# Nanobody substitutions against a bacterial DUF370 domain-containing protein

Target sequence, from a bacterial DUF370 domain-containing protein: MPRLVHVGLRNYIPAERVLSCESAGQAWVQRLVRAARRGETGATVLDLTAGRRTRGVLFLDTGHIALVALSPQTIGSRLTAARR

Starting nanobody (VHH) sequence: QVQLVESGGGLVQAGGSLRLSCAASGFTSSTIFMAWFRRAPGKEREFVAAIEVSDGSRYYADSVKGRFTISRDHAKNTVSLQMNSLRPEDTAVYYCAAIQLVTGASGTTLVVFYWGQGTRVTVSA

Computed backbone of the complex, before any changes:
Amino acid sequence: MPRLVHVGLRNYIPAERVLSCESAGQAWVQRLVRAARRGETGATVLDLTAGRRTRGVLFLDTGHIALVALSPQTIGSRLTAARR
Amino acid sequence: QVQLVESGGGLVQAGGSLRLSCAASGFTSSTIFMAWFRRAPGKEREFVAAIEVSDGSRYYADSVKGRFTISRDHAKNTVSLQMNSLRPEDTAVYYCAAIQLVTGASGTTLVVFYWGQGTRVTVSA
């Protein structure tokens, strides 16, 4: 059974799908997300914030860049727990 | 396959300088950022600096602005971090990273992070 990580609201992602998690407050991450939204990268932005402030950015092995309202510290703790 | 090898770490007194280098092999035109991260003992990894490959734009964590400078030599596929005015809180293992766009089997584009092994920097009071 895949171990799921709750990433805010009603969203769950299999832990093994998450390649990395970064803070949305980093300017270079914001630049990358903007480029993805403009079609400049080929990666697909998946907004899971429901309009709330984006705090974390997950890079998935599915080609999605997932925007979440949880901090990267919270997501990181949940990923660590799911991978035990 | 991308391989990253960091060098230049060591022991330095507070107020001193070090220059870290990262030699990259297996680089392709699909690399969009080169970056430095660090991990201090007992802490989570934190961002230090990044350079955007396409236009050379540079990004820094607030804690290092004005003290650290990231640079890239495209011809040699190297990225460097000049660290000046070092403080004991800069003590960490420093990791080089490459952020690439990689095409998966289905034609889907992935954003993939490649990491080096790290180089240790110790700043003594």
């Amino acid at each position: 059974m895949p171990r799921l990580v709750h990433v805010g609201l009603r969203n769950y992602i299999p832990a093994e799908r998450v390649l990395s998690c970064e803070s949305a407050g980093q300017a270079w991450v914001q630049r990358l997300v903007r480029a993805a939204r403009r079609g400049e990268t080929g990666a697909t932005v998946l907004d899971l914030t429901a309009g709330r402030r984006t705090r974390g950015v997950l890079f998935l092995d599915t080609g999605h860049i997932a925007l979440v309202a949880l901090s990267p510290q919270t997501i990181g703790s949940r990923l660590t727990a799911a991978r035990r | 396959q991308v391989q990253l090898v960091e060098s230049g770490g060591g022991l330095v007194q507070a107020g001193g300088s070090l220059r870290l280098s990262c030699a990259a092999s297996g680089f392709t035109s699909s690399t969009i950022f080169m970056a430095w991260f660090r991990r201090a003992p007992g802490k989570e990894r934190e961002f230090v600096a990044a350079i955007e490959v396409s236009d050379g734009s540079r990004y820094y964590a607030d804690s290092v602005k004005g003290r650290f400078t990231i640079s890239r030599d495209h011809a040699k596929n190297t990225v460097s971090l000049q660290m000046n005015s070092l403080r004991p809180e800069d003590t960490a293992v420093y990791y080089c990273a490459a952020i690439q766009l990689v095409t998966g089997a289905s034609g889907t584009t992935l954003v993939v992070f490649y990491w080096g092994q790290g180089t240790r920097v110790t700043v003594s009071a």

The site combines a helix bearing target A27, W28, R31 and L32, strands bearing S20, E22 and F59, and loops around T41 and T62. At the start, binder F33, F47, A50, Y59, I99 and F113 surround target W28, while CDR3, the third binding loop, reaches across the target's strands and loops. Salt bridges join binder R45 to target E22 and binder E52 to target R31.

All structures and binding effects described here are computed predictions, not laboratory measurements.

## V111->L

What does V111->L in CDR3 do? Predicted affinity falls sharply relative to the starting design. The valine rests against target F59, and with leucine the binder has no reliable placement. The longer side chain may not fit the space beside that ring.

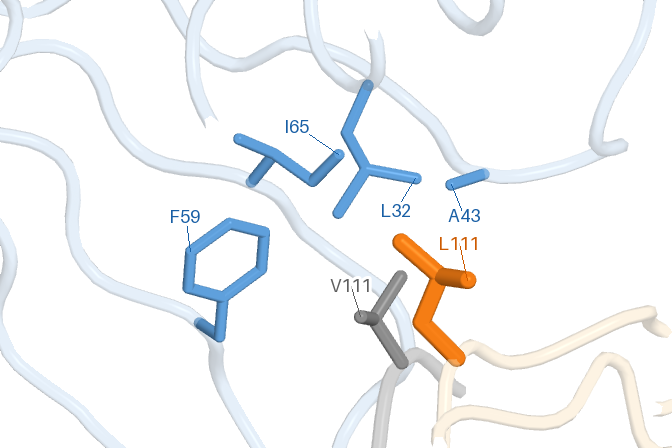
V111->L near target L32, A43, F59 and I65, with the old side chain gray, the new one orange and target residues blue. Each close-up shows one of several predicted models, with close polar atoms joined by dashes; the text counts only contacts that most of the models share.

## F113->W

How does F113->W in CDR3 fare? It ranks far lower. The phenylalanine lies among target S20, E22, W28 and F59, where helix meets strands. The variant's binding position is uncertain, but tryptophan's double ring plausibly crowds this junction.

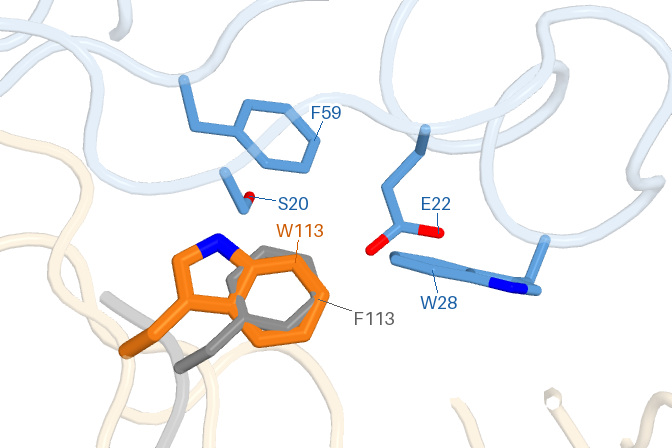
F113->W with target S20, E22, W28 and F59.

## L101->Q

What follows from L101->Q, also in CDR3? It is predicted to be strongly deleterious. Leucine contacts target T41, and glutamine yields no dependable model of the complex. A polar amide may be a poor replacement for that hydrocarbon contact.

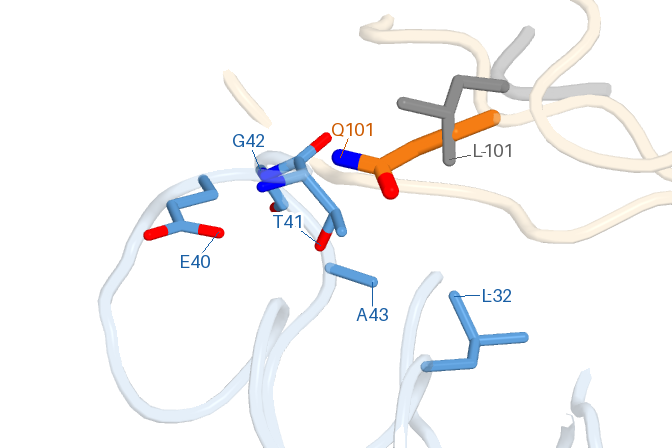
L101->Q laid onto the earlier pose, near target L32, E40, T41, G42 and A43.

## A50->F

Where does A50->F in CDR2 rank? Far below the running best. Alanine's methyl group sits directly against target W28, so there is probably little room for a phenyl ring, although the variant cannot be placed well enough to confirm a clash.

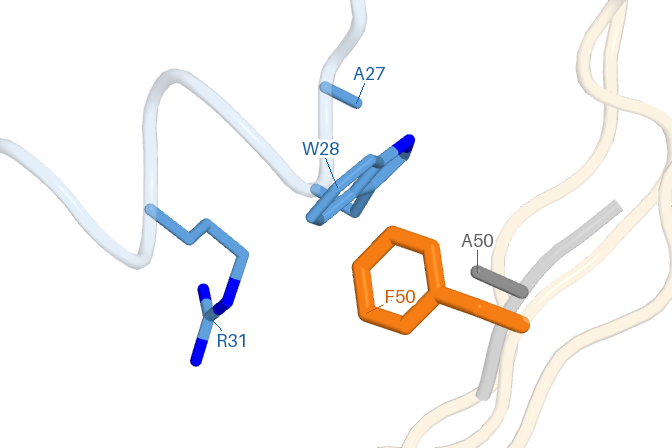
A50->F beside target A27, W28 and R31.

## I99->L

What is the effect of I99->L in CDR3? The variant is far inferior by the score. Isoleucine touches target W28, and leucine leaves the binding arrangement unresolved. The two are isomers, which suggests that the position of the branch matters here.

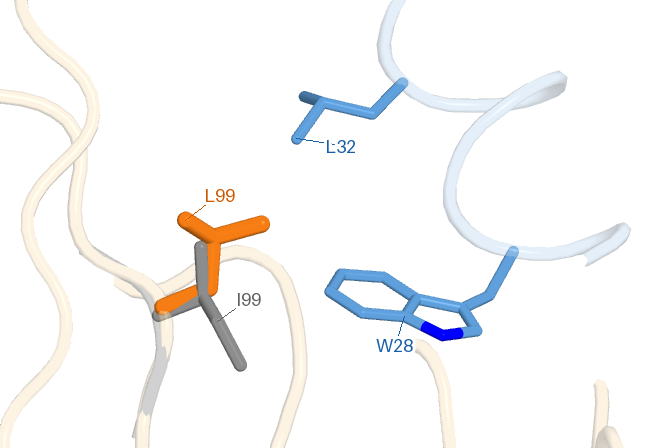
I99->L overlaid on the earlier pose, with target W28 and L32.

## T31->I

How does the design respond to T31->I in CDR1? Predicted affinity drops steeply. Threonine has no persistent contact with the target, yet the variant cannot be positioned with confidence. The contacts do not explain this loss.

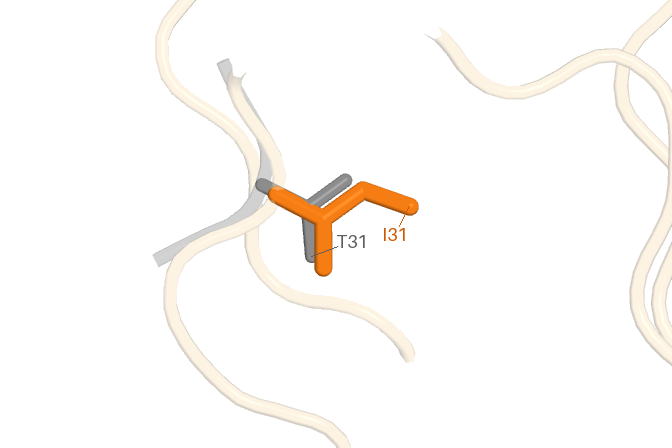
T31->I, with no target residue near enough to draw.

## V112->M

What comes of V112->M in CDR3? It is predicted to be about neutral, and valine stays. Both side chains only graze target L19, so methionine's extra length appears to add nothing useful.

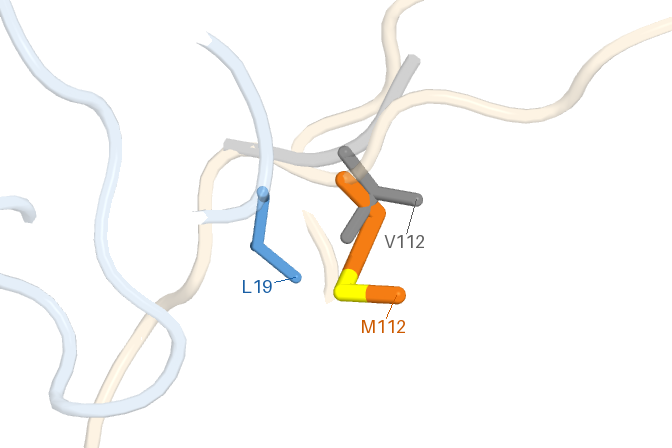
V112->M next to target L19.

## L101->S

How does L101->S in CDR3 compare with the running best? It ranks lower, and its placement is unreliable. Serine is short and polar, and probably cannot reproduce leucine's contact with target T41. The penalty is milder than with glutamine, so lost size alone is unlikely to explain both results.

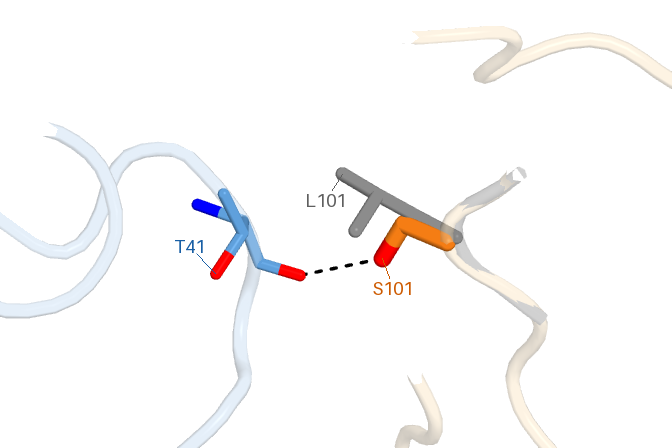
L101->S beside target T41.

## F113->T

What happens with F113->T in CDR3? Modelled affinity falls a long way, and no trustworthy complex emerges. Threonine is probably too small to span target S20, E22, W28 and F59 as the phenyl ring does.

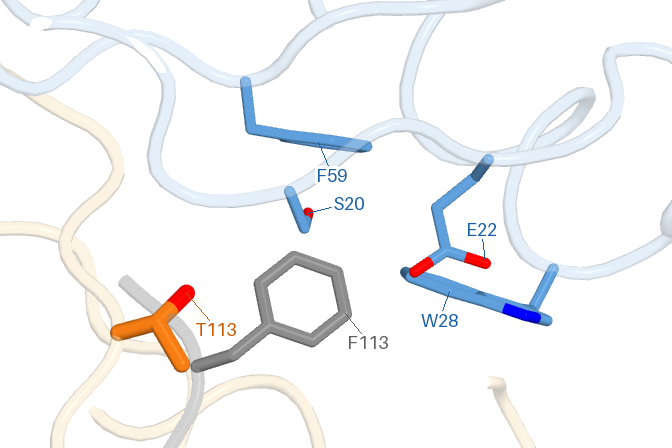
F113->T among target S20, E22, W28 and F59.

## I99->N

What does I99->N in CDR3 bring? A far lower rank, with the binder's position in doubt. Asparagine offers an amide where isoleucine lays hydrocarbon against target W28. Taken with the leucine trial, this suggests a need for both nonpolar character and a particular shape.

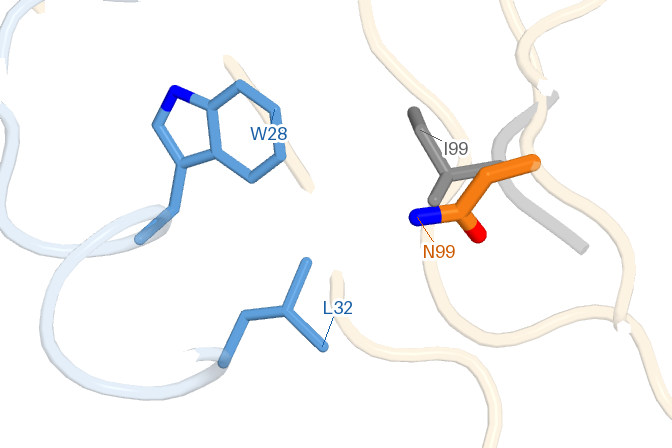
I99->N superimposed on the earlier pose, with target W28 and L32.

## F113->N

How does F113->N in CDR3 turn out? It is predicted to be highly deleterious and gives no credible binding arrangement. With one larger and two smaller replacements all losing heavily, phenylalanine seems closely matched to the space by target W28 and F59.

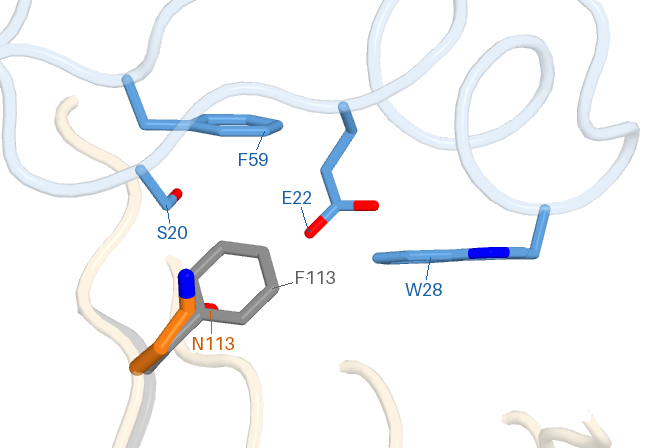
F113->N laid onto the earlier pose, with target S20, E22, W28 and F59.

## I32->M

What does I32->M in CDR1 do? Predicted affinity rises sharply, and this becomes the running best. Isoleucine only brushes target L32, whereas methionine settles against it. Binder Y59 also gains a contact with target R31. The longer, flexible, unbranched side chain probably reaches a hydrophobic part of the helix that isoleucine cannot cover.

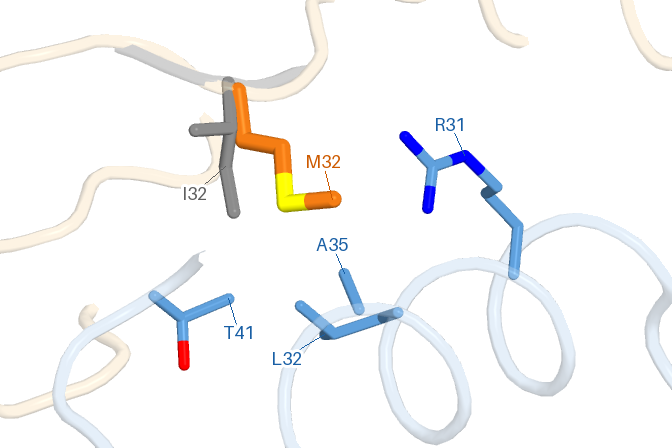
I32->M with target R31, L32, A35 and T41.

## T103->P

With M32 in place, what is the effect of T103->P in CDR3? The design ranks higher, and proline is carried forward alongside M32. Neither residue holds a lasting contact with the target, so the contacts offer no explanation. Proline restricts the backbone and might steady a useful loop shape.

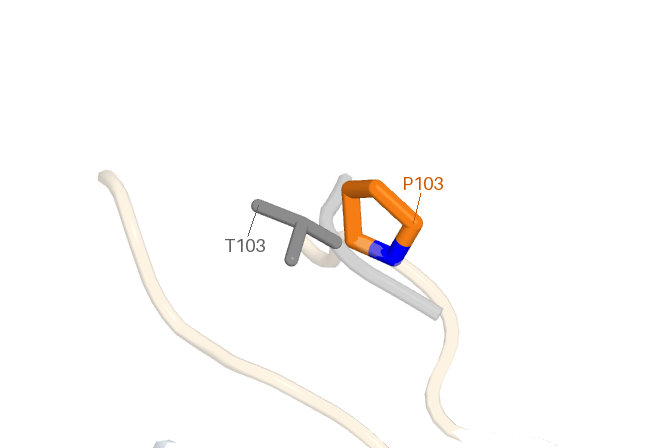
T103->P, with no target residue close enough to show.

## T31->I alongside M32 and P103

How does T31->I in CDR1 fare in this new background? It is inferior by the score, so threonine stays. Neither side chain engages the target consistently. Losses in two backgrounds suggest an effect on the loop itself, though the contacts do not reveal one.

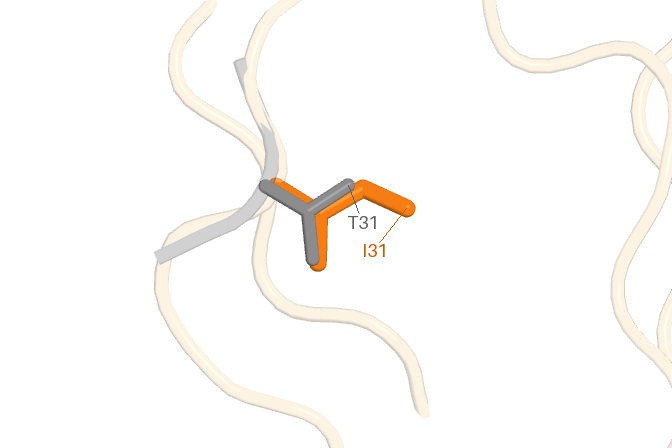
T31->I, without any target residue in drawing range.

## F33->V

What follows from F33->V in CDR1? Predicted affinity falls heavily. In the running best, the ring lies against target W28 and R31, and with valine the complex becomes uncertain. Valine is still hydrophobic, but probably lacks the reach and flat surface to cover these long side chains.

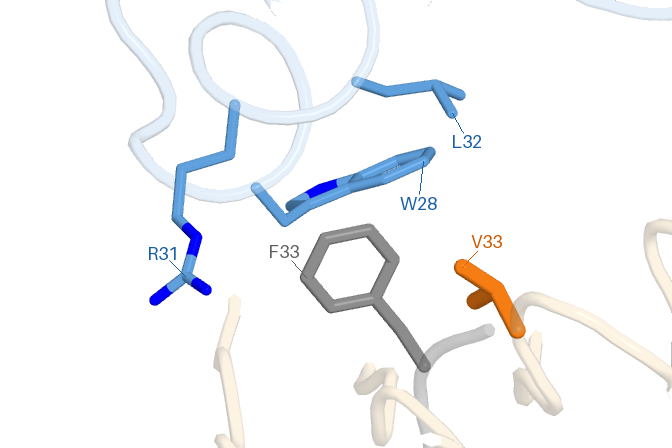
F33->V near target W28, R31 and L32.

## L101->F

Where does L101->F in CDR3 rank? Lower than the running best. Phenylalanine keeps leucine's contact with target T41, and binder M32 even gains one with target R31, so the contacts do not account for the drop. Since glutamine and serine also lose, a medium-sized aliphatic side chain may fit best.

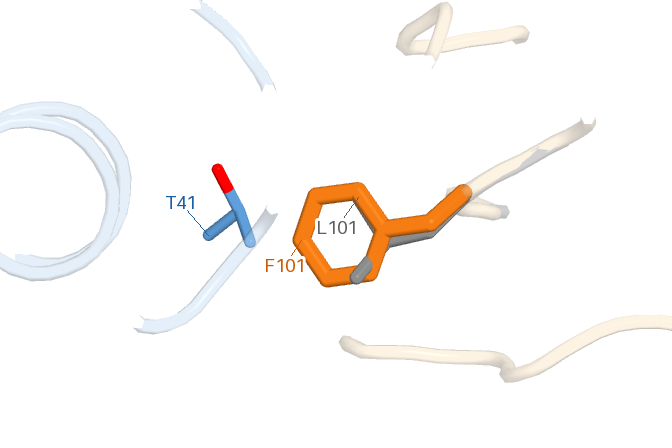
L101->F next to target T41.

## V112->R

What comes of V112->R in CDR3? It is predicted to be beneficial and joins M32 and P103 in the running best. Valine skims target L19, while arginine has no stable target partner, and the binder shifts on the site.

Binder M32 gains contacts with target R31 and A35, and framework E44 reaches target G76. In exchange, binder F33 leaves target R31, binder F47 leaves target Q26, and the salt bridge from binder R45 to target E22 is lost. The benefit appears indirect: charged arginine may favor this new seating in a way that nonpolar valine and methionine do not.

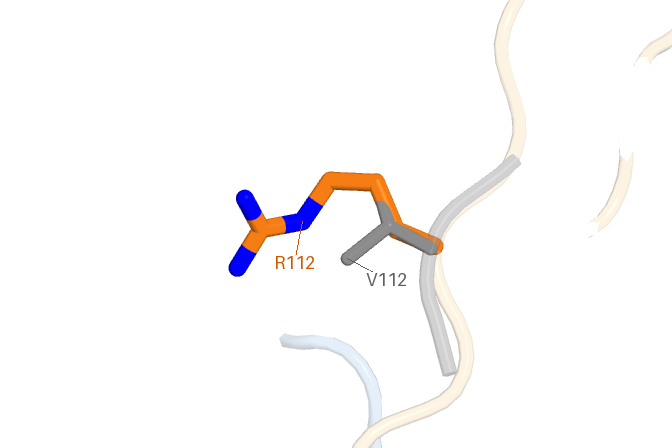
V112->R with the old binder laid onto the new pose and no target residue near enough to draw.

## L110->T

How does the shifted design respond to L110->T in CDR3? Computed affinity falls, and leucine is retained. Leucine rests on target G63, whereas threonine only lightly touches target T44 and G63. Binder F33 and V111 both lose contact with target L32, although binder L101 gains it. Glycine leaves its backbone exposed, and the larger leucine may cover it better while holding neighboring residues in place.

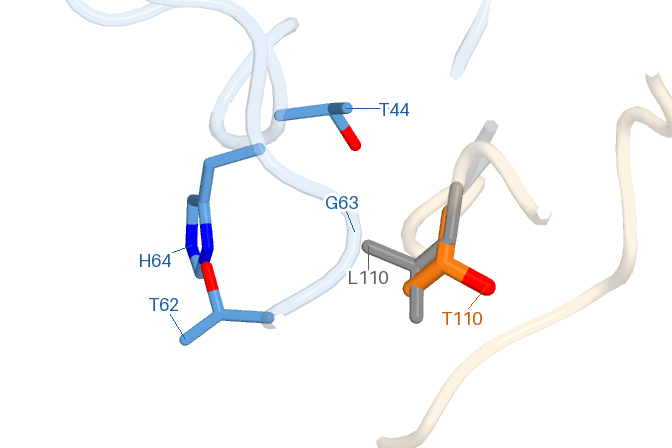
L110->T with target T44, T62, G63 and H64.

## F33->V alongside R112

What does F33->V in CDR1 do once R112 is present? It ranks far lower and is not kept. The phenylalanine now contacts target W28 and L32, and valine again leaves no reliable placement. Target W28 is the ring's partner in both arrangements, which suggests that this aromatic contact matters.

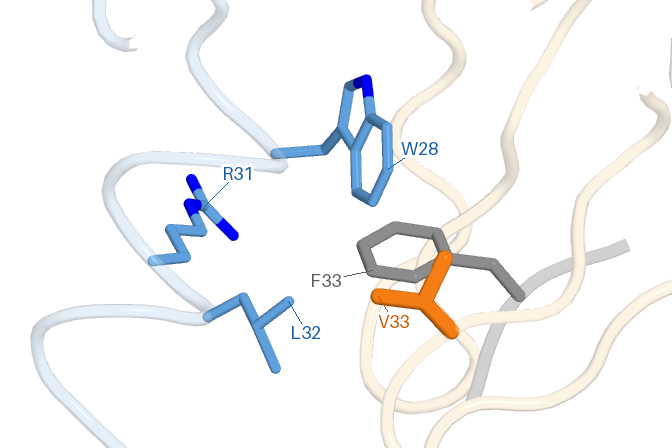
F33->V beside target W28, R31 and L32.

## The design with I32->M, T103->P and V112->R

The overall best carries these three substitutions, ranks far higher than the start and has a confidently predicted interface.

Its sequence: QVQLVESGGGLVQAGGSLRLSCAASGFTSSTMFMAWFRRAPGKEREFVAAIEVSDGSRYYADSVKGRFTISRDHAKNTVSLQMNSLRPEDTAVYYCAAIQLVPGASGTTLVRFYWGQGTRVTVSA

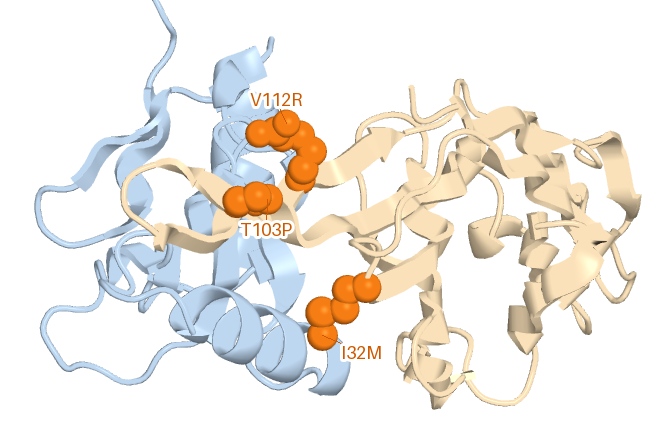
The whole final complex, with the target pale blue, the binder pale orange and side chains that differ from the start as orange spheres.

## What this target wants from a binder

The predictions favor close hydrophobic cover of the target helix. Binder F33, F37, F47, Y59 and I99 surround target W28, while binder M32, F33, I99 and V111 meet target L32, and binder M32 and L101 reach target A35. Nearby, binder F113 lies against target L19 and F59, binder V111 against target I65, and binder L110 against target G63. Among the residues tried, the preferences are flexible methionine at 32, phenylalanine at 33 and 113, beta-branched isoleucine at 99 and valine at 111, leucine at 101 and 110, and small alanine at 50.

Polar contacts complete the modelled interface, although no trial isolates their value. Binder E52 forms a salt bridge with target R31, and binder E44 forms one with target R83 while hydrogen bonding to target T80. The backbones of binder F47, G107, T109 and V111 hydrogen bond to target E22, E40, T44 and G63, respectively.

Positions without steady contacts also count, with the predictions favoring binder T31, P103 and R112. They argue against added bulk at 50, 101, 111 and 113, polar replacements at 99, 101, 110 and 113, and shrinking the ring at 33 to valine. Even a substitution as conservative as I99->L is predicted to be costly, though positions 50, 99, 111 and 113 are tested only in the starting design, before the binder shifts.